Interviewer: The target is a LysR family transcriptional regulator from Bacteroidota, possibly just one domain of it: MFDFRLKVFDTVAKRLNFTKAANELNITQPAVTKHIKEIELNFNIKLFERNGTKIKLTKAGEILLKYTEEILVMSQMC

The starting binder is an antibody Fv: VH: QVQLQQSGSELVRPGASVKLSCKASGYTFTDYYMHWVKQRPGQGLEWIGTINPGLDIAYYDEKFKNKATLTVDTSSSTAFMQLSSLTSEDSAVYFCTRNSPPSQTSLDIDYWGQGTLVTVSA VL: QAVVTQESALTTSPGETVTLTCRSSTGAITTSDNVNWVQEKPDHFFTGLIGDTNNRFPGVPARFSGSLIGHKAALTITGAQTEDESVYFCALITLTHSVFGGGTKLTVL

Predicted complex (target, then binder):
């Protein structure tokens, strides 16, 4: 059983865009934002930061992506 | 100064395998994804696959998943692509190219290797 | 699976404005896509021009611009120069799945 919020995070990180991630996942952009905020609240971290009109991963976000990518790939191998 | 230095030309027989290398310098090798791209004469570019060097996890285009194997050696900052069961259709110039990470503001291909010519000849 | 299509060849003259286009088989190219434009000079010398659809890389002349026009991505060269004679590729980039076009040979006469 895998947390869909990790799939949402992985998708946002690989697109660097909440709207693009929403389109790929076939959910709304507000739903994407909600899932990311839930992770951030649960772990008391920030995953993304603004850089001008763009976003990028924080240091905590880089760490989470490393483990998320590994977990999602291993889940598909089963 | 970022550089991607690829291995020299290969002349190989049909049915053999070849392993191409791409040595990175001027940046932290494990922080950037690496793509491999094929160019045949008079044709466009084909994306083969991408490797995350920090995790040694590769993604492949469907056409190449039984042809190419992407690996890395992080101690030497080198990416590798092995091509198996070579045929004349594998004769091409092969490139490694770097993709900026999500910790930057865009996901772009920024640096290219010089290419490696592979010739498959009976 | 996506196919990216470009004009095979275009001809322009020095000082003219020329636009190269890039189309996806899966639908319109939109602001949700990440389009890169790459220049190939002789002997397989590849140089990035445009990232994220419209962002020039450092050192790229201001005459190069990227945009979306209708359902396509576009590379516009405003005031073409003889040195702009090259092959230009577009690509739809994601971190783990990328598609390149066939390239456009630009001749400047």
């Amino acid at each position: 059983m895998f947390d869909f919020r990790l799939k949402v995070f992985d998708t946002v990180a690989k697109r660097l865009n909440f709207t693009k991630a929403a389109n790929e996942l076939n959910i709304t952009q507000p739903a994407v934002t909600k899932h990311i905020k839930e992770i951030e609240l649960n772990f008391n971290i920030k995953l993304f930061e603004r850089n001008g009109t763009k976003i990028k991963l924080t240091k905590a976000g880089e760490i989470l992506l490393k483990y998320t990518e590994e977990i999602l790939v291993m889940s598909q191998m089963c | 100064q970022v550089q991607l230095q690829q291995s020299g030309s290969e002349l190989v027989r049909p049915g053999a395998s070849v392993k191409l290398s791409c040595k990175a310098s001027g940046y932290t090798f494990t922080d950037y994804y690496m793509h491999w791209v094929k160019q045949r004469p008079g044709q466009g570019l084909e994306w083969i696959g991408t490797i995350n060097p920090g995790l040694d996890i590769a993604y492949y285009d469907e056409k190449f998943k039984n042809k190419a194997t992407l690996t890395v050696d992080t101690s030497s900052s080198t990416a590798f692509m092995q091509l198996s069961s070579l045929t004349s259709e594998d004769s091409a110039v092969y490139f490694c190219t770097r993709n900026s990470p999500p910790s930057q503001t865009s996901l772009d291909i920024d640096y290219w290797g010089q290419g490696t010519l592979v010739t498959v000849s009976a | 699976q996506a196919v990216v299509t470009q004009e095979s060849a275009l001809t322009t003259s020095p000082g003219e404005t020329v636009t190269l286009t890039c189309r996806s088989s899966t639908g319109a190219i939109t602001t949700s896509d990440n389009v890169n434009w790459v220049q190939e000079k002789p002997d397989h010398f590849f140089t990035g021009l445009i990232g994220d659809t419209n962002n020039r890389f450092p050192g790229v002349p201001a005459r190069f611009s990227g945009s979306l026009i209708g359902h396509k991505a576009a590379l516009t060269i405003t005031g073409a120069q003889t040195e702009d004679e090259s092959v230009y590729f577009c690509a739809l980039i994601t971190l783990t799945h990328s598609v390149f076009g066939g390239g456009t040979k630009l001749t400047v006469l």

Where do they meet?

Designer: I number each chain sequentially, and residues without a heavy-chain or light-chain label are the target's. Heavy-chain Tyr33, Asn52 and Tyr59 hydrogen-bond to Glu69 on a helix. The heavy-chain CDR3 loop reaches Leu16 and the strand residues Asn51, Lys54 and Leu57, while the light chain covers Lys14, Arg15, Lys20 and Asn23. All the structures and outcomes here are computed predictions, not measurements. The best design so far is the parent of each variant.

Interviewer: Is a variant with heavy-chain Tyr59Ser and Thr105Ile predicted to bind more tightly than the parent?

Designer: No, predicted binding is weaker. In the parent, heavy-chain Tyr59 in CDR2 hydrogen-bonds to Lys14 and Glu69, and heavy-chain Thr105 in CDR3 rests against Asn51 and Lys54. Serine probably lacks tyrosine's reach, but the variant has no reliable pose, and either swap could be responsible.

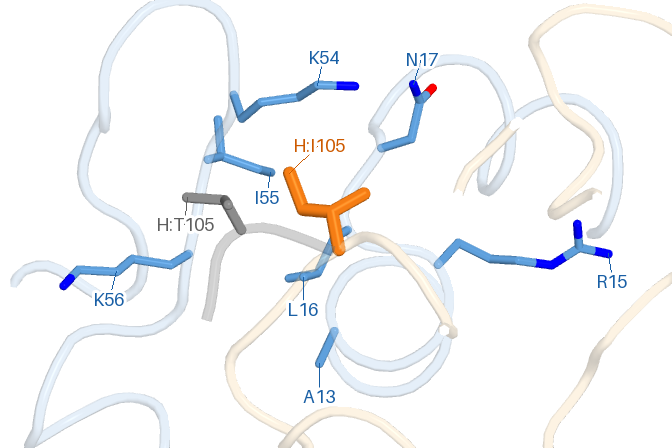
Heavy-chain Thr105Ile, laid onto the parent's pose near Leu16, Lys54 and Lys56, with the old side chain gray, the new one orange and the target's residues blue. In every panel, a dashed line is a polar contact in that particular model; the text counts only contacts that most of the models share.

Interviewer: Claim: heavy-chain Pro101Tyr makes a better predicted binder. Agree or disagree?

Designer: Disagree; it is modelled to bind worse. This CDR3 proline has no steady hold on the target, and the variant's placement is uncertain, so the contacts don't explain the loss.

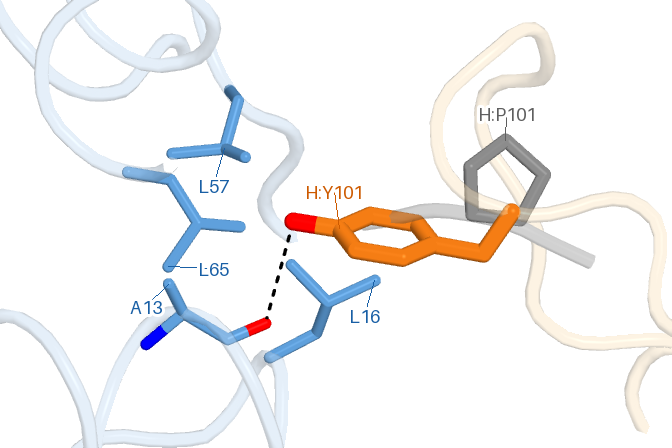
Heavy-chain Pro101Tyr with Ala13, Leu16, Leu57 and Leu65.

Interviewer: Do heavy-chain Thr105Gln and light-chain Ser32Asn make a weaker or stronger partner?

Designer: Stronger, by prediction, and this becomes the parent. The glutamine keeps threonine's contact with Lys54 but leaves Asn51. In light-chain CDR1, the asparagine keeps serine's packing on Lys20 and hydrogen bond to Asn23. It also bonds to the Lys20 backbone and, through its own backbone, to Arg15. The pose shifts too, taking heavy-chain Tyr33, Asn52 and Tyr59 from Glu69 to Glu62. I can't divide the credit between the swaps.

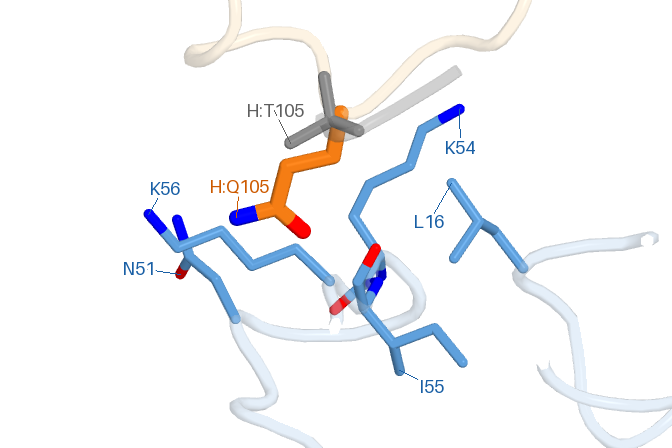
Heavy-chain Thr105Gln with Asn51, Lys54 and Lys56.

Interviewer: Does heavy-chain Leu55Gly do anything to binding at all?

Designer: Yes, it weakens it in the prediction. This CDR2 leucine lies against Lys59 and Glu62, whereas glycine has no side chain and makes no lasting contact. Heavy-chain Tyr33 and Asn52 slip back to Glu69, which suggests that the leucine helps hold the newer pose.

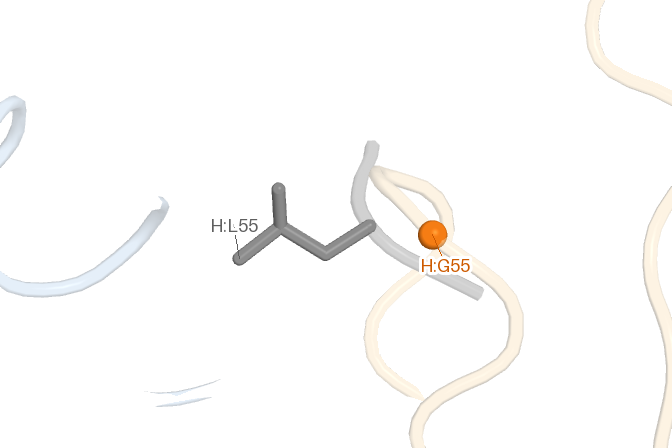
Heavy-chain Leu55Gly, with the parent laid onto the variant's pose and no target residue close enough to draw.

Interviewer: Do heavy-chain Leu55Lys and light-chain Asn32Arg cost us anything?

Designer: Yes, a great deal of predicted binding is lost. No dependable pose emerges to replace the leucine's packing or the asparagine's hydrogen bonds. The new lysine would sit near Lys59, and the arginine near Arg15 and Lys20, so repulsion is plausible at either spot.

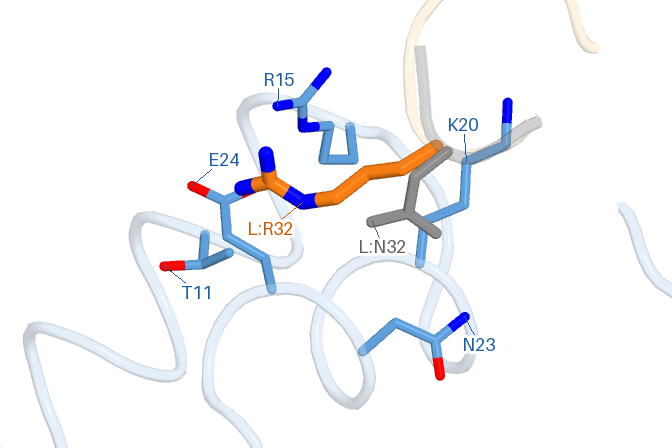
Light-chain Asn32Arg, laid onto the parent's pose near Arg15, Lys20, Asn23 and Glu24.

Interviewer: Does heavy-chain Leu55Lys bind more tightly when paired with heavy-chain Leu107Ile?

Designer: No, modelled binding is far weaker than the parent's, and the complex is poorly defined. Heavy-chain Leu107 in CDR3 sits against Arg15 and Leu16, where isoleucine's earlier branching might fit differently. The lysine appears in both large losses, which makes it a suspect, though it never appears alone.

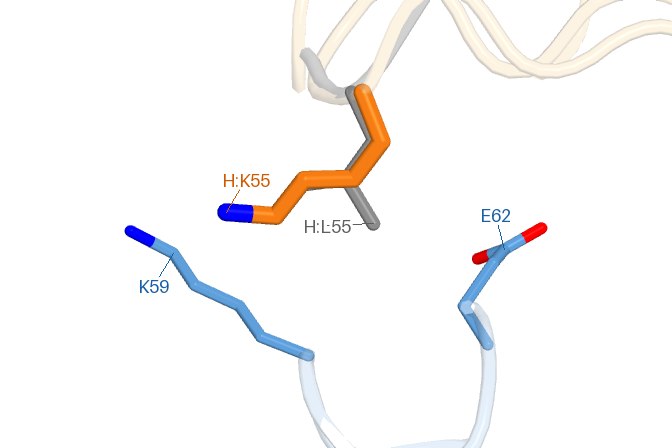
Heavy-chain Leu55Lys, laid onto the parent's pose beside Lys59 and Glu62.

Interviewer: Claim: heavy-chain Tyr59Arg with light-chain Thr94Ser improves on the parent. Agree?

Designer: Disagree; it is expected to bind worse. The tyrosine bonds to Glu62 and lies on Leu65 and Lys66, while the threonine, in light-chain CDR3, touches Lys14. Arginine could pair with a glutamate but lacks the ring, and serine lacks a methyl group. Without a settled pose, both explanations are guesses.

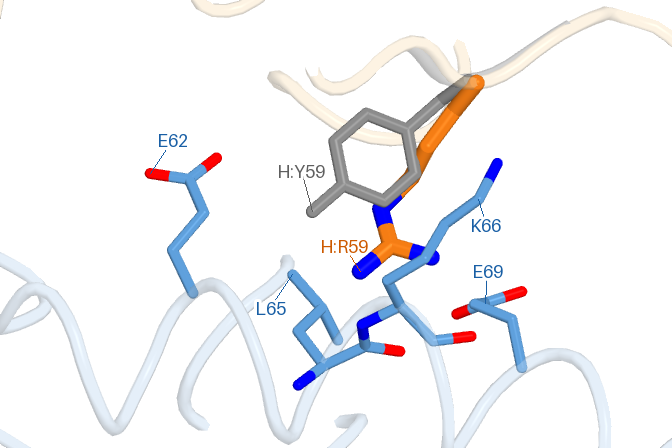
Heavy-chain Tyr59Arg, laid onto the parent's pose among Glu62, Leu65, Lys66 and Glu69.

Interviewer: With heavy-chain Gln104Glu and light-chain Thr94Asn, is it a weaker or stronger partner?

Designer: Weaker, the prediction suggests. The glutamine in heavy-chain CDR3 only grazes Lys54. Glutamate might attract that lysine, but no trustworthy pose shows it doing so. Replacing the threonine may disturb its packing on Lys14.

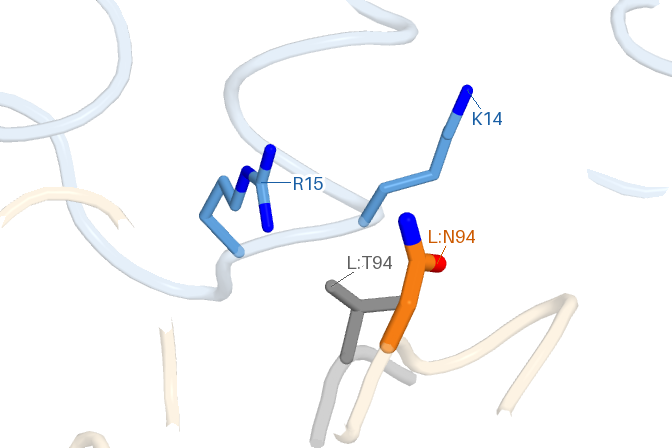
Light-chain Thr94Asn with Lys14 and Arg15.

Interviewer: Do heavy-chain Gln105Phe and Leu107Tyr affect binding?

Designer: Yes, they weaken computed binding. The glutamine rests on Lys54, and the leucine on Arg15 and Leu16. Bulky rings may crowd this part of the loop, although the variant's position is too uncertain to tell.

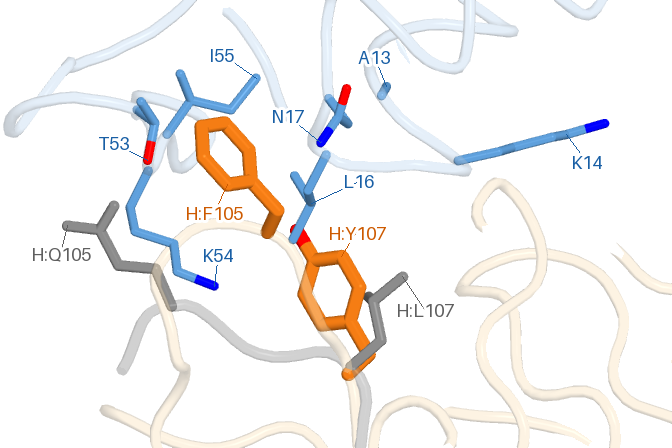
Heavy-chain Gln105Phe and Leu107Tyr, laid onto the parent's pose near Lys14, Leu16 and Lys54.

Interviewer: Is there a cost to heavy-chain Tyr59Leu with light-chain Thr96Glu?

Designer: Yes, a large predicted loss, with no clear docking. Leucine cannot make tyrosine's hydrogen bond to Glu62. The threonine, in light-chain CDR3, nestles against Lys14 and Leu65, and glutamate there would put a charge beside a hydrophobic side chain. Either could matter.

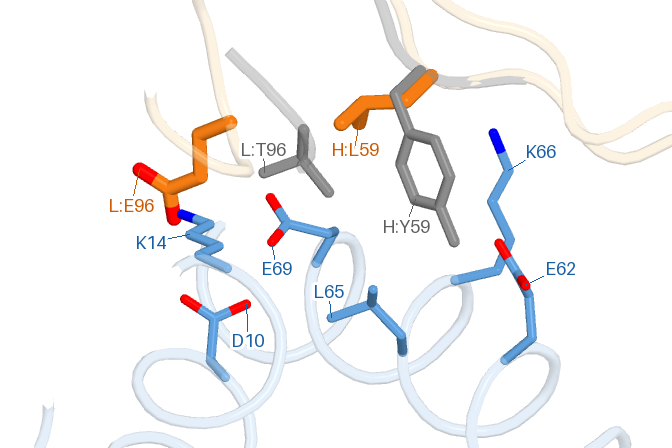
Heavy-chain Tyr59Leu and light-chain Thr96Glu, laid onto the parent's pose near Lys14, Glu62, Leu65 and Glu69.

Interviewer: Do heavy-chain Tyr33Asp and light-chain Leu95Pro tighten binding?

Designer: No, predicted binding is much weaker, and the pose is unresolved. The tyrosine in heavy-chain CDR1 both packs against and bonds to Glu62, which aspartate would probably repel. The leucine in light-chain CDR3 lies on Lys14 and shares a backbone-to-backbone hydrogen bond with it. Proline has no amide hydrogen and restricts the backbone, so it could disrupt that pairing.

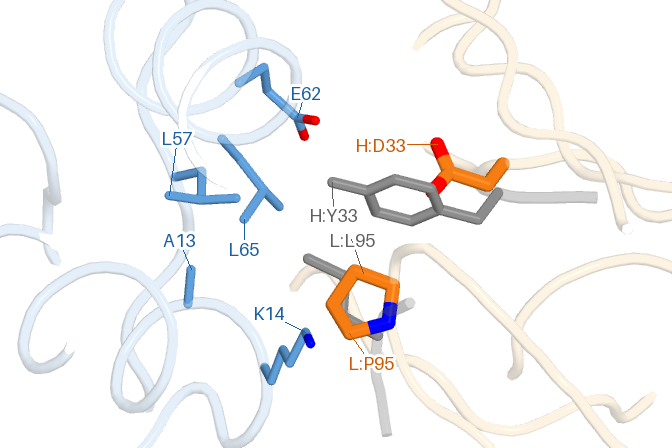
Light-chain Leu95Pro and heavy-chain Tyr33Asp with Lys14, Glu62 and Leu65.

Interviewer: Claim: heavy-chain Tyr59Lys with light-chain Asn32Thr is a better binder. Agree or disagree?

Designer: Disagree; it is modelled to bind far worse, without a credible pose. Lysine would replace a ring lying on Leu65 and Lys66 with a positive charge. Threonine may not reproduce the asparagine's bonds to Lys20 and Asn23, but I can't separate the effects.

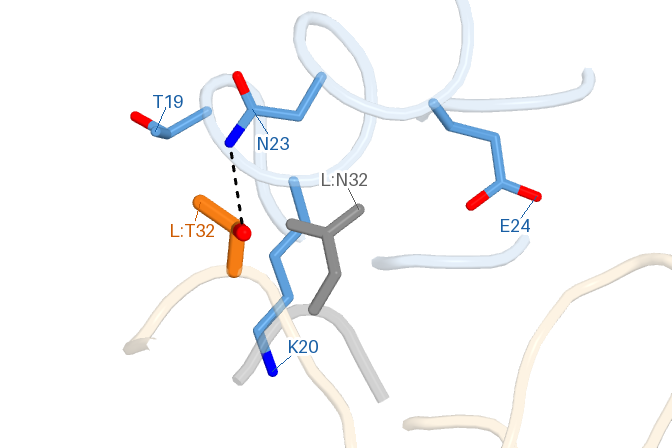
Light-chain Asn32Thr with Thr19, Lys20, Asn23 and Glu24.

Interviewer: Do heavy-chain Pro101Tyr and light-chain Asn32Ile together give a weaker or stronger partner?

Designer: Much stronger, by prediction, so this is the new parent. The isoleucine keeps the backbone bond to Arg15, gives up the bonds to Lys20 and Asn23, and packs on Asn23 and Glu24. Evidently those lost bonds aren't essential. Heavy-chain Tyr59 gains a bond to the Glu62 backbone. The new tyrosine, like the proline, has no steady contact. That swap alone lowered predicted binding in the starting design, but the background now differs, so neither swap can claim the gain.

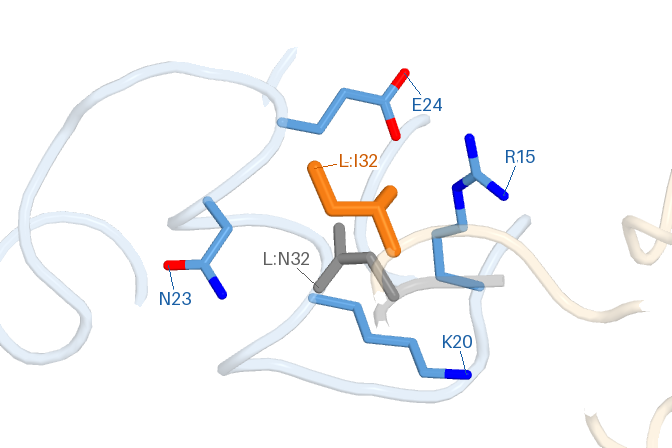
Light-chain Asn32Ile with Arg15, Lys20, Asn23 and Glu24.

Interviewer: Does heavy-chain Tyr33Met do anything to binding?

Designer: Yes, it weakens predicted binding. Methionine retains neither the tyrosine's hydrogen bond to Glu62 nor its packing there. Heavy-chain Tyr59 also loses its bonds to Glu62, and light-chain Thr96 leaves Glu69, although light-chain Ile32 gains packing on Arg15. As this swap comes alone, it is good evidence that the tyrosine helps anchor the interface.

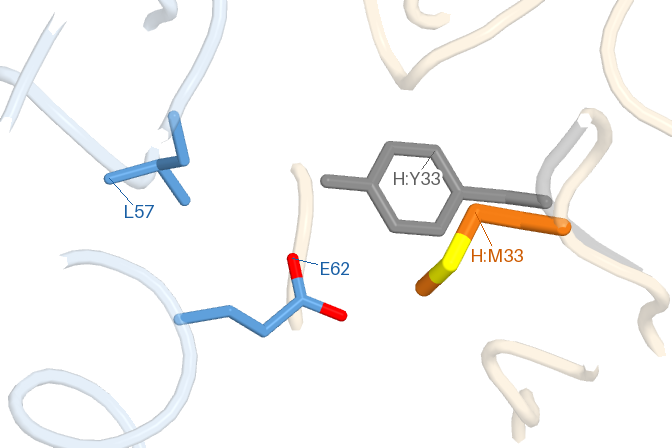
Heavy-chain Tyr33Met with Leu57 and Glu62.

Interviewer: Does heavy-chain Asn99Phe cost us anything?

Designer: No, it gains predicted binding, and we keep it. Neither residue at this CDR3 position makes steady contact with the target, so the effect is probably indirect, perhaps through the loop's shape. Heavy-chain Tyr101 now packs on Leu16 and Lys56. Heavy-chain Tyr59 loses its bonds to Glu62 but gains packing on Glu69, and heavy-chain Asn52 stops packing on Glu62 while still bonding to it.

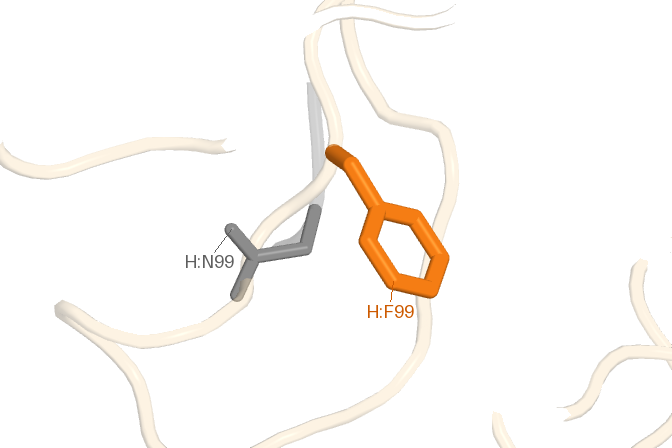
Heavy-chain Asn99Phe, with no target residue close enough to draw.

Interviewer: Which design is best overall?

Designer: That one, carrying heavy-chain Asn99Phe, Pro101Tyr and Thr105Gln, with light-chain Ser32Ile. It is predicted to bind far better than the start, through a confidently modelled interface.

Its sequence is: VH: QVQLQQSGSELVRPGASVKLSCKASGYTFTDYYMHWVKQRPGQGLEWIGTINPGLDIAYYDEKFKNKATLTVDTSSSTAFMQLSSLTSEDSAVYFCTRFSYPSQQSLDIDYWGQGTLVTVSA VL: QAVVTQESALTTSPGETVTLTCRSSTGAITTIDNVNWVQEKPDHFFTGLIGDTNNRFPGVPARFSGSLIGHKAALTITGAQTEDESVYFCALITLTHSVFGGGTKLTVL

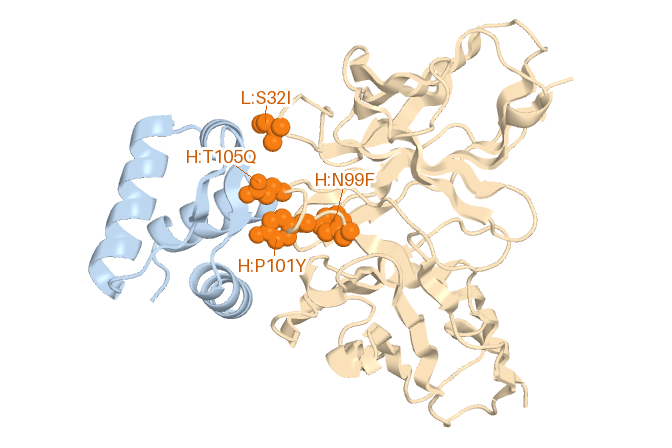
The whole final complex, with the target pale blue, the binder pale orange and side chains that differ from the start as orange spheres.

Interviewer: So what does this target want from a binder?

Designer: Around Glu62, the predictions favor hydrogen bonds from heavy-chain Tyr33 and Asn52, with heavy-chain Leu55 packing alongside. They favor keeping heavy-chain Tyr59 across Leu65, Lys66 and Glu69, though its replacements always came with another swap.

Near Leu16 and the strand, the favored design offers heavy-chain Tyr101, Gln105 and Leu107 for packing, with heavy-chain Phe99 apparently helping indirectly. At Lys14 and Arg15, it relies on backbone bonds and packing from light-chain Leu95 and Ile32, plus a salt bridge from light-chain Asp33 to Arg15.

The clearest changes to avoid are heavy-chain Tyr33Met and Leu55Gly. More tentatively, since the swaps came in pairs, the predictions disfavor new charges at these packing sites, proline at light-chain position 95, and rings at both heavy-chain positions 105 and 107.